# A nanobody against a Bacillus YolD-like protein

The target is a YolD-like family protein from Bacillus, possibly just one domain of it.

Target sequence: MKFILPEHNEALRQLHLAKKIERLVLSPEQLEEFEYTIATAMSEDLALNFDLFDNRFVREITGKVGYVDHLRKEFKVKDDRGDTNFIRFADILNVKTP

Starting nanobody (VHH): EVQLVESGGGLVQPGGSLRLSCAASGFISKLSWLSWVRQAPGKGLEWVSYIQGVQNEINYADSVKGRFTISRDNSKNTLYLQMNSLRAEDTASYYCAREGLFQDGFTVWGQGTLVTVSS

The two are predicted to dock like this:
Amino acid sequence: MKFILPEHNEALRQLHLAKKIERLVLSPEQLEEFEYTIATAMSEDLALNFDLFDNRFVREITGKVGYVDHLRKEFKVKDDRGDTNFIRFADILNVKTP
Amino acid sequence: EVQLVESGGGLVQPGGSLRLSCAASGFISKLSWLSWVRQAPGKGLEWVSYIQGVQNEINYADSVKGRFTISRDNSKNTLYLQMNSLRAEDTASYYCAREGLFQDGFTVWGQGTLVTVSS
């Protein structure tokens, strides 16, 4: 499509963001893959990139998982600036190696 | 698909020992909780023990502490329950169960193995 007006670009971006959030109704298979990725990274002391749901937005954190809190359902992640982040399981939209 | 198969049950005298095995097929991460759960005849389910390997977290129900030992062999993808000093009240069907990191409750169950403790 060669002739997209500026206002159409913003509308397409908002539609893409909305579709991204809608498409992140995660299947059991995707959740198993996330679990595998996190477990492997913790065993190998590797950093992970997390996409997190934050009030209609996707927020990114890159860091190493130092602790899993099964009671609170969260990870304790130290980011590349040295700050501690608590990542709730329910907020995870994606996880991958950087 | 993950499947769990228990074995090692049988008839044993009070004070005796048995070792239960739970062979897993498919992927089970160290972040998952692997549990033993039992059901005595005519009663509800009772949690017995769990193991989670990433943080070496192991726990037992008070009724079995000091007598039962849970362990995991990653090379064989197998969970074990060593049961010592067995008592009549340990008579039950023993199930291996998995709770995933992101999913509520036990998502996979075995068919169970019967342990009978009787003279």
């Amino acid at each position: 499509m060669k002739f997209i007006l500026p206002e159409h670009n913003e509308a397409l971006r908002q539609l893409h963001l909305a579709k991204k959030i809608e498409r992140l109704v995660l299947s059991p298979e995707q959740l198993e893959e996330f679990e595998y990725t996190i477990a492997t990274a913790m065993s190998e002391d590797l950093a992970l990139n997390f996409d997190l749901f934050d009030n209609r937005f996707v927020r990114e954190i890159t860091g190493k998982v130092g602790y899993v809190d099964h009671l609170r359902k969260e990870f304790k992640v130290k980011d590349d600036r040295g700050d501690t982040n608590f990542i709730r399981f329910a907020d995870i939209l994606n996880v991958k190696t950087p | 698909e993950v499947q769990l198969v228990e074995s090692g049950g049988g008839l044993v005298q009070p004070g005796g020992s048995l070792r239960l095995s739970c062979a897993a097929s498919g992927f089970i991460s160290k972040l998952s909780w692997l549990s033993w759960v039992r059901q005595a005849p005519g009663k509800g389910l009772e949690w017995v023990s769990y193991i989670q390997g990433v943080q070496n977290e192991i726990n037992y129900a008070d009724s079995v502490k000091g007598r039962f030992t849970i362990s995991r062999d990653n090379s064989k993808n197998t969970l074990y329950l060593q049961m010592n000093s067995l008592r009549a009240e340990d008579t039950a069907s023993y199930y291996c169960a998995r709770e995933g990191l992101f999913q509520d409750g036990f998502t996979v169950w075995g068919q169970g193995t019967l342990v009978t403790v009787s003279s």

Numbering runs sequentially along each chain, without an antibody scheme. The target's site includes a helical stretch with L31, E32, F34, E35, Y36, I38, A39, M42 and S43. Alongside lie its strand residues Y67, V68, K73 and F75, loop residues H70 and I92, and helical F89.

All structures and binding effects here are computed, not measured. Each mutant carries substitutions in the binder and is compared with the working design, the best so far, which is initially the starting nanobody.

## F27G/G100Y

Q: In CDR1, F27 rests against the target's Y36, while G100 in CDR3 grazes the target's E35. What does F27G/G100Y do?

A: The pair is predicted to be damaging, and no reliable binding mode emerges. Losing one ring or crowding the helix with another could be responsible.

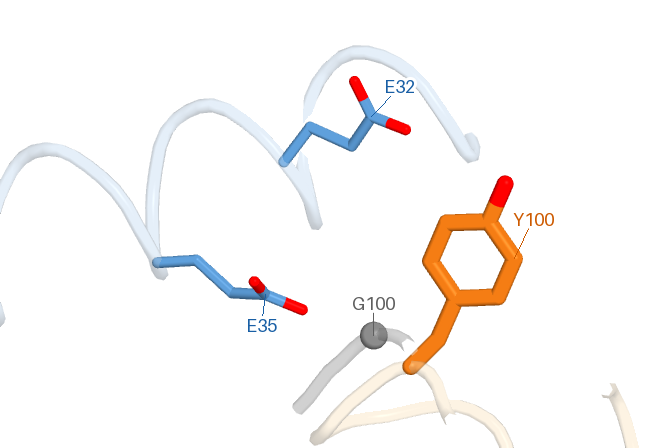
G100Y near the target's E32 and E35, with the old side chain gray, the new one orange and target residues blue. Each close-up shows one of several predicted models, with close polar atoms joined by dashes; the text counts only contacts that most of the models share.

## F27Q/Q55M

Q: F27 contacts the target's Y36. Q55 in CDR2 lies against the target's Y67 and V68, hydrogen-bonding to the V68 backbone. How does F27Q/Q55M fare?

A: This mutant is also predicted to be damaging, with its placement uncertain. Glutamine gives up the ring and methionine lacks a hydrogen-bond donor in its side chain, so either may contribute.

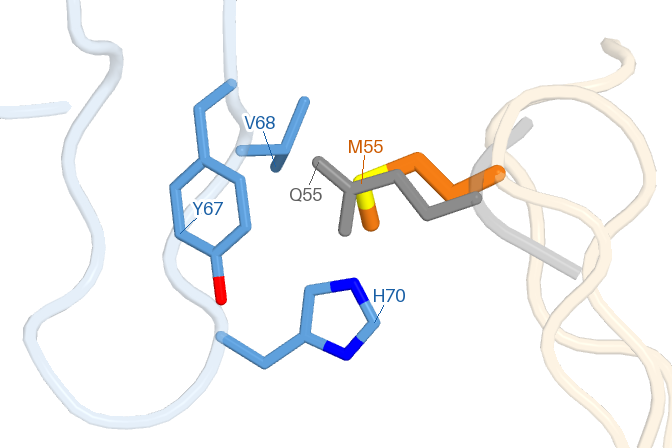
Q55M with the target's Y67, V68 and H70.

## L31K/W33T/Q55F

Q: The binder's L31 meets the target's E35, I38, A39 and V68. W33 hydrogen-bonds to the target's H70, and Q55 lies along the Y67–V68 strand. What about L31K/W33T/Q55F?

A: The predicted effect is damaging, and the complex cannot be modelled with confidence. Lysine among mostly nonpolar neighbours is a plausible cause, though untested alone.

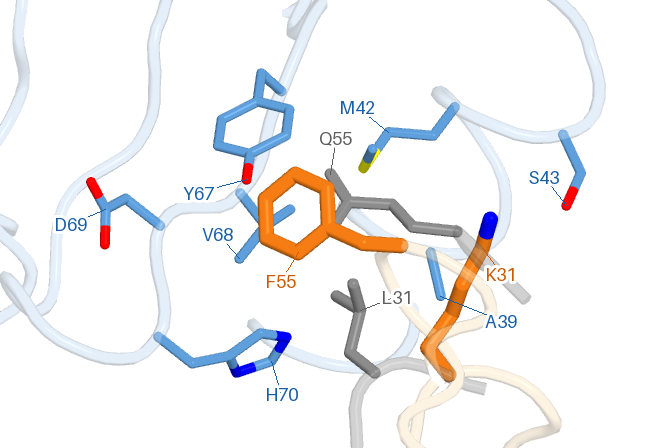
L31K and Q55F laid onto the earlier pose, with target residues including A39, M42, Y67 and V68.

## Q52F/L101I

Q: Q52 in CDR2 hydrogen-bonds to the target's H70. L101 in CDR3 contacts the target's E35, F75 and F89, with a backbone hydrogen bond to E35. What follows from Q52F/L101I?

A: The pair is predicted to be strongly advantageous and becomes the working design. F52 covers the target's V68 and H70, while I101 keeps only F89. The binder's E57 now hydrogen-bonds to H70, although its R98 loses a salt bridge to the target's E32. Better nonpolar burial may explain the gain, but neither substitution can claim it alone.

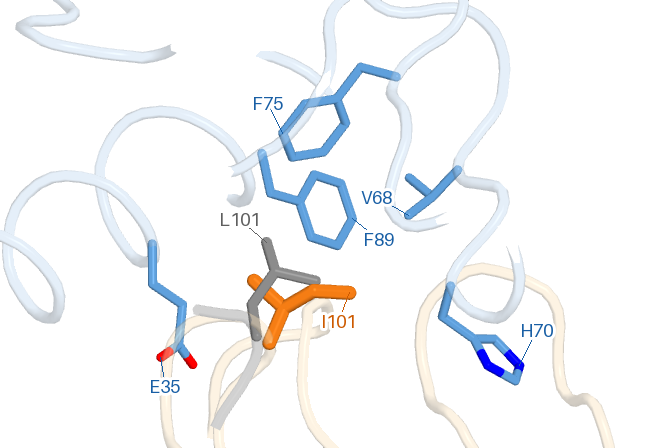
L101I among the target's E35, V68, H70, F75 and F89.

## L31F/F102W

Q: The binder's L31 now also reaches the target's F75. F102 in CDR3 nestles among the target's L31, F34, E35, I38, F75, F89 and I92. What does L31F/F102W bring?

A: Enlarging both is predicted to be damaging. The binder moves, and although F31 reaches the target's M42 and W102 hydrogen-bonds to E35, W102 lacks the I38, F75 and I92 contacts. The larger rings probably fit this hydrophobic patch less well.

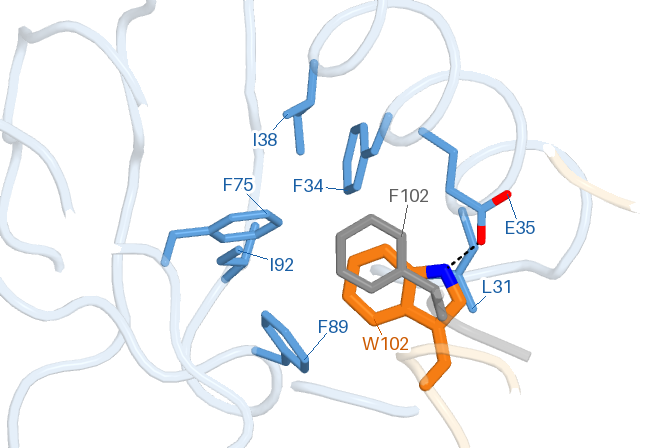
F102W with the target's L31, F34, E35, I38, F75, F89 and I92.

## Q103L

Q: Q103 in CDR3 has no lasting contact with the target. How does Q103L compare?

A: Leucine is predicted to be damaging. Yet it touches the target's P28 and L31, and the binder's R98 regains its salt bridge to E32. The contacts do not explain this loss.

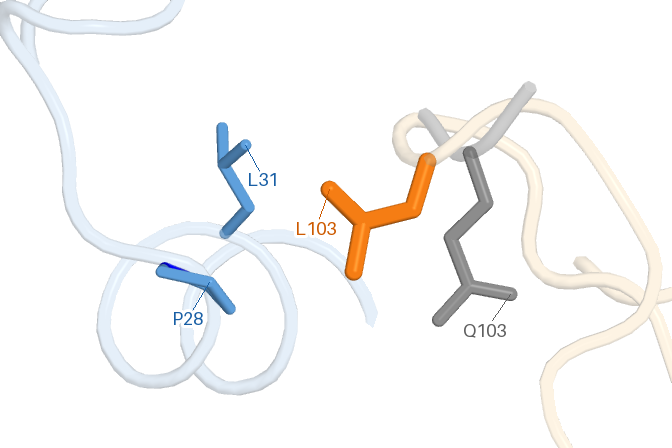
Q103L near the target's P28 and L31, with the old binder laid onto the new pose.

## Q55Y

Q: Q55 still contacts the target's Y67 and V68 and hydrogen-bonds to the V68 backbone. What happens with Q55Y?

A: Tyrosine is predicted to be advantageous and joins the working design. It keeps the Y67 contact and the hydrogen bond, while the binder's L31 gains the target's M42. A ring probably complements Y67 better than an amide, without sacrificing the polar link.

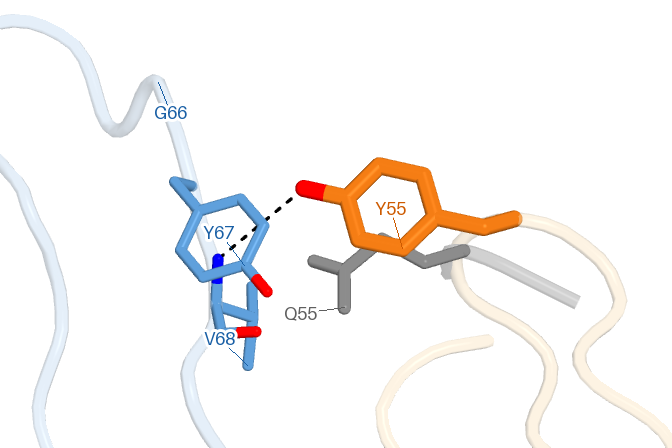
Q55Y beside the target's G66, Y67 and V68.

## S29T/I101Q

Q: S29 in CDR1 hydrogen-bonds to the target's E35 and touches Y36, while I101 leans on the target's F89. What comes of S29T/I101Q?

A: The prediction is severely damaging, with no dependable docking arrangement. Threonine's methyl may crowd the helix, or glutamine may be too polar beside F89.

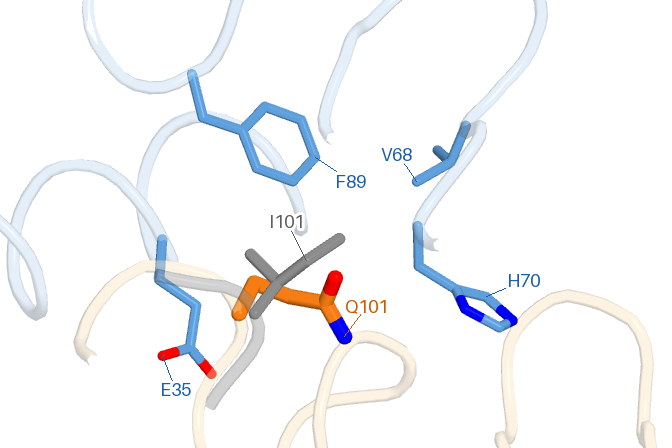
I101Q laid onto the earlier pose, with the target's E35, V68, H70 and F89.

## Y55W/I101M

Q: Y55 engages the target's Y67 and the V68 backbone, and I101 meets F89. Where does Y55W/I101M lead?

A: It is predicted to be highly damaging, leaving the binder's position unresolved. Both substitutions preserve broad chemical character, which suggests that shape matters at one or both positions.

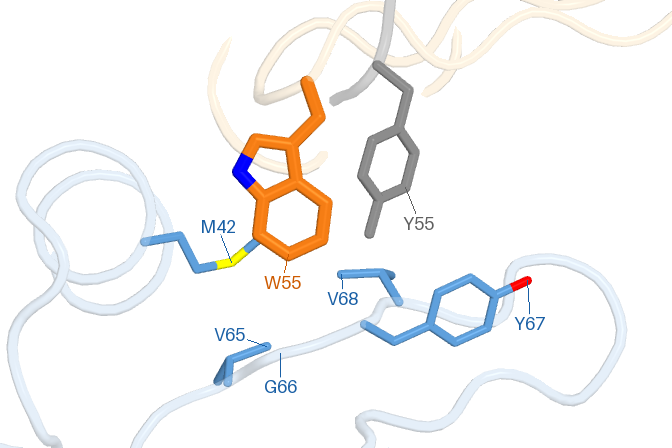
Y55W with the target's M42, V65, G66, Y67 and V68.

## S29W/Y55W/F102N

Q: S29 hydrogen-bonds to the target's E35, Y55 lies against its Y67, and F102 occupies its hydrophobic patch. What is the effect of S29W/Y55W/F102N?

A: The three are predicted to be very damaging, and no trustworthy complex results. Asparagine seems poorly suited to that nonpolar patch, but either bulky tryptophan could also interfere.

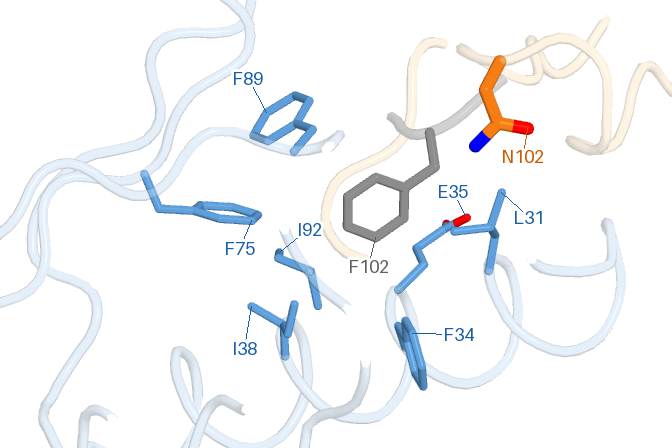
F102N laid onto the earlier pose, with target residues including F34, I38, F75, F89 and I92.

## I28Y

Q: I28 in CDR1 only brushes the target's Y36. What does I28Y do?

A: It is predicted to be tolerated, with little change, and is not kept. Y28 finds no regular partner, so this position probably contributes little. Elsewhere, the binder gains contacts near the target's N-terminus, while its L31 loses the target's M42 and F75.

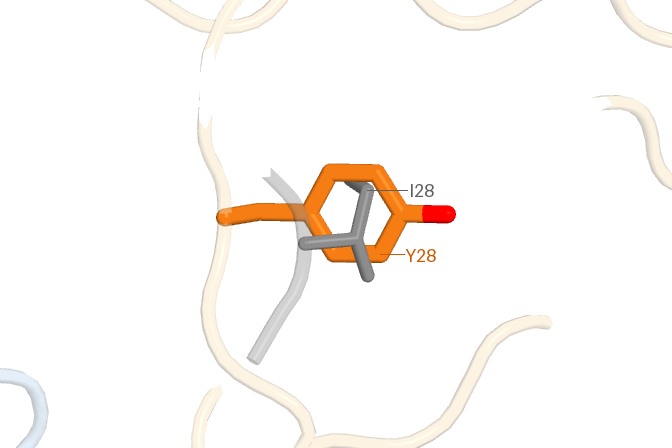
I28Y with the old binder laid onto the new pose and no target residue close enough to draw.

## S29E/G100R

Q: S29 hydrogen-bonds to the target's E35, which G100 just skims. How does S29E/G100R fare?

A: A strongly damaging effect is predicted. R100 forms salt bridges with the target's E32 and E35, but E29 loses the hydrogen bond, the binder is displaced, and its F27 leaves Y36. Repulsion between the binder's E29 and the target's E35 may contribute.

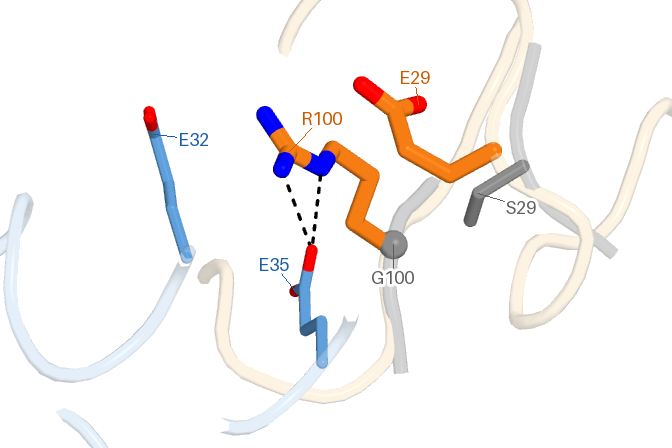
S29E and G100R near the target's E32 and E35, with the old binder laid onto the new pose.

## W33I/G105Y

Q: W33 in CDR1 rests on the target's H70, and G105 in CDR3 has no persistent partner. What about W33I/G105Y?

A: This mutant is predicted to be advantageous and becomes the working design. I33 retains H70, and Y105 lightly touches the target's P28. The binder settles differently, with its S32 hydrogen-bonding to E35 and its Y50 reaching H70. This reseating may underlie the gain, and either substitution could cause it.

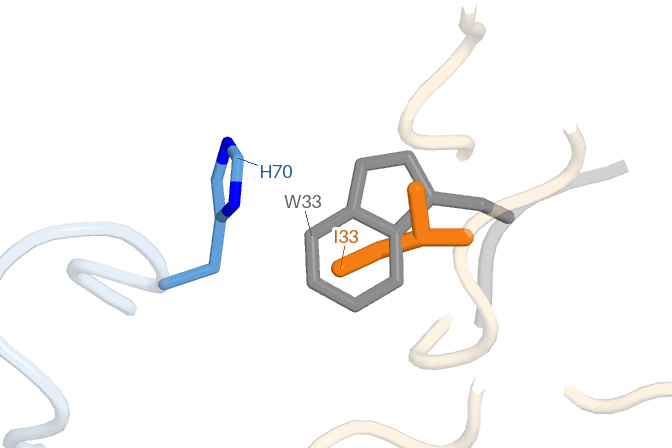
W33I beside the target's H70.

## K30S

Q: K30 in CDR1 lies against the target's M42 and hydrogen-bonds to S43. What follows from K30S?

A: Serine is predicted to be tolerated, making about no difference, so lysine stays. S30 merely grazes the target's A39, while the binder's I101 gains V68. The lysine's contacts appear dispensable.

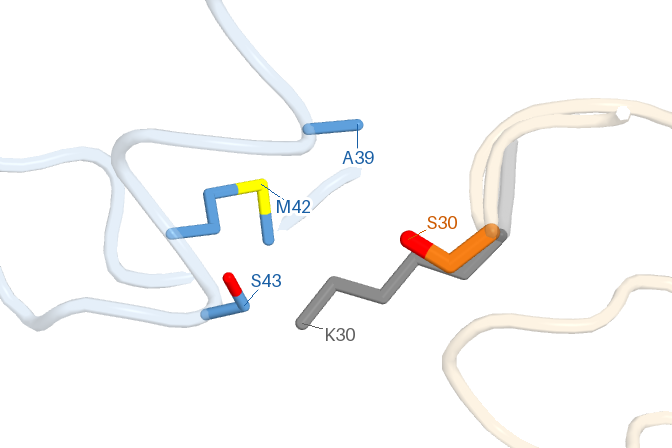
K30S with the target's A39, M42 and S43.

## G100F/Y105V

Q: G100 sits at the fringe of the target's E35, and Y105 at that of P28. What does G100F/Y105V bring?

A: The pair is predicted to be severely damaging. F100 contacts the target's P28, L31 and E32, while V105 finds no stable partner. The binder's R98 and I101 lose contacts with E35. A ring replacing glycine may distort CDR3, though losing Y105 could matter too.

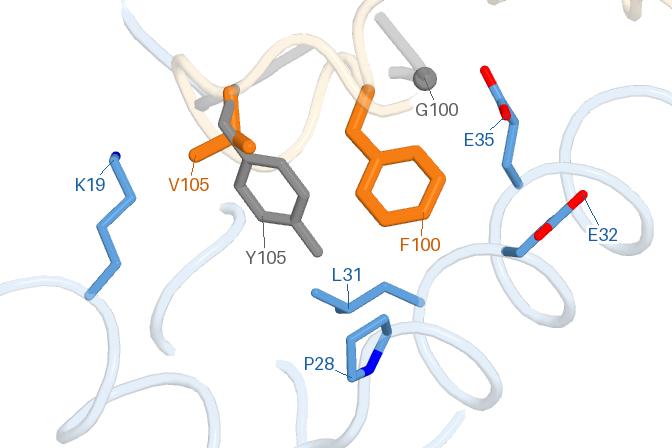
G100F and Y105V with the target's K19, P28, L31, E32 and E35, the old binder laid onto the new pose.

## F102Y/Y105R

Q: F102 fills the target's hydrophobic patch, and Y105 skims P28. What happens with F102Y/Y105R?

A: The outcome is predicted to be highly damaging. The binder repositions, Y102 retains only the target's L31, and R105 brushes L24. Burying a hydroxyl in the patch is probably costly, although arginine may share responsibility.

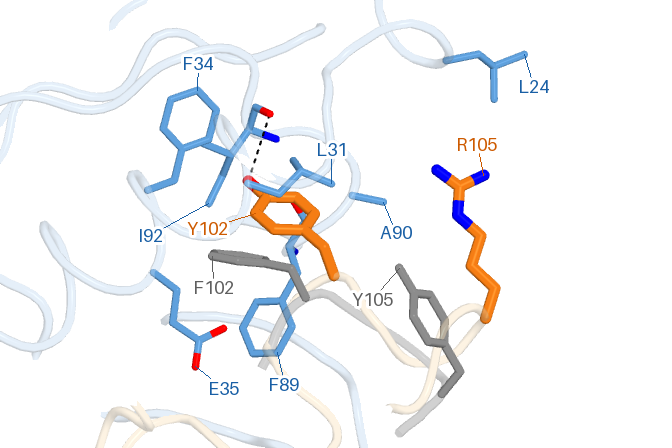
F102Y and Y105R with target residues including L24, L31, F34, F89 and I92.

## F27Y/E57T/I58K

Q: F27 contacts the target's Y36. In CDR2, E57 hydrogen-bonds to the target's H70, while I58 has no consistent partner. How does F27Y/E57T/I58K compare?

A: The combination is predicted to be advantageous and is carried forward. Y27 keeps Y36, T57 touches H70, and K58 stays unengaged. The binder's Y50 now supplies the hydrogen bond to H70, while I33 loses that contact. This exchange may help, but individual contributions are unresolved.

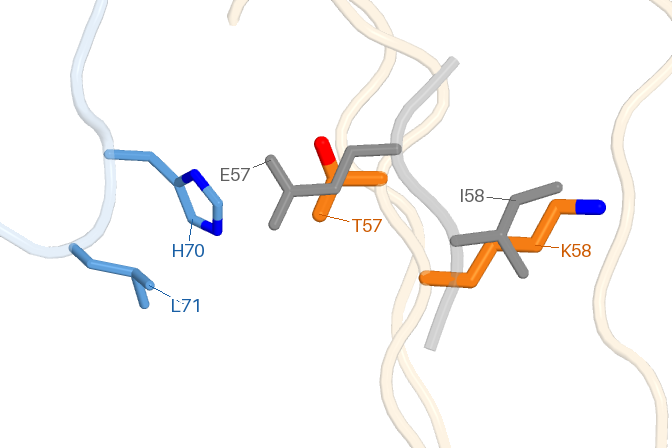
E57T and I58K near the target's H70 and L71.

## What this target wants from a binder

The best design carries F27Y/W33I/Q52F/Q55Y/E57T/I58K/L101I/G105Y. It is predicted to bind far better than the start, with a confidently modelled interface.

Final sequence: EVQLVESGGGLVQPGGSLRLSCAASGYISKLSILSWVRQAPGKGLEWVSYIFGVYNTKNYADSVKGRFTISRDNSKNTLYLQMNSLRAEDTASYYCAREGIFQDYFTVWGQGTLVTVSS

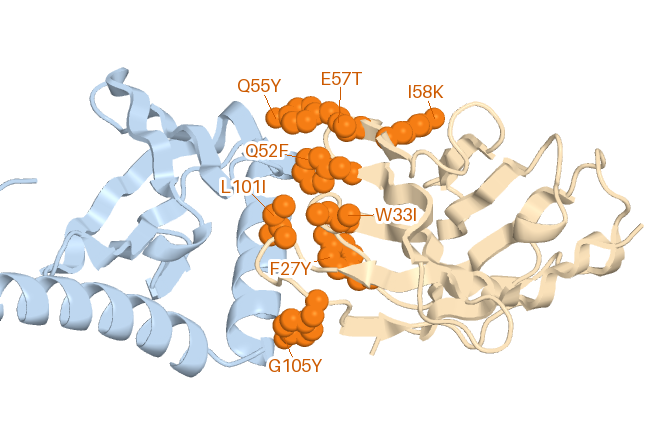
The whole final complex, with the target pale blue, the binder pale orange and side chains differing from the start as orange spheres.

The predictions favor a hydrophobic core, with the binder's F102 in the patch around the target's F34, I38, F75, F89 and I92. The binder's I101 sits against F89, and its L31 against I38, A39 and V68. The target's E35 takes hydrogen bonds from the binder's small S29 and S32, and both E32 and E35 pair with its positive R98.

Aromatic side chains are favored around this core: the binder's Y27 at the target's Y36, F52 at V68 and H70, Y50 at H70, and Y55 at Y67. Q55Y is the only gain traced to a single substitution. Binder positions 28 and 30 appear more permissive.

The predictions discourage leucine at binder position 103. They also discourage replacing the binder's S29, L31, G100 or F102, or placing glutamine or methionine at 101, although that evidence comes from combined substitutions. Added contacts, even salt bridges, do not ensure better predicted binding, particularly when existing ones are disturbed.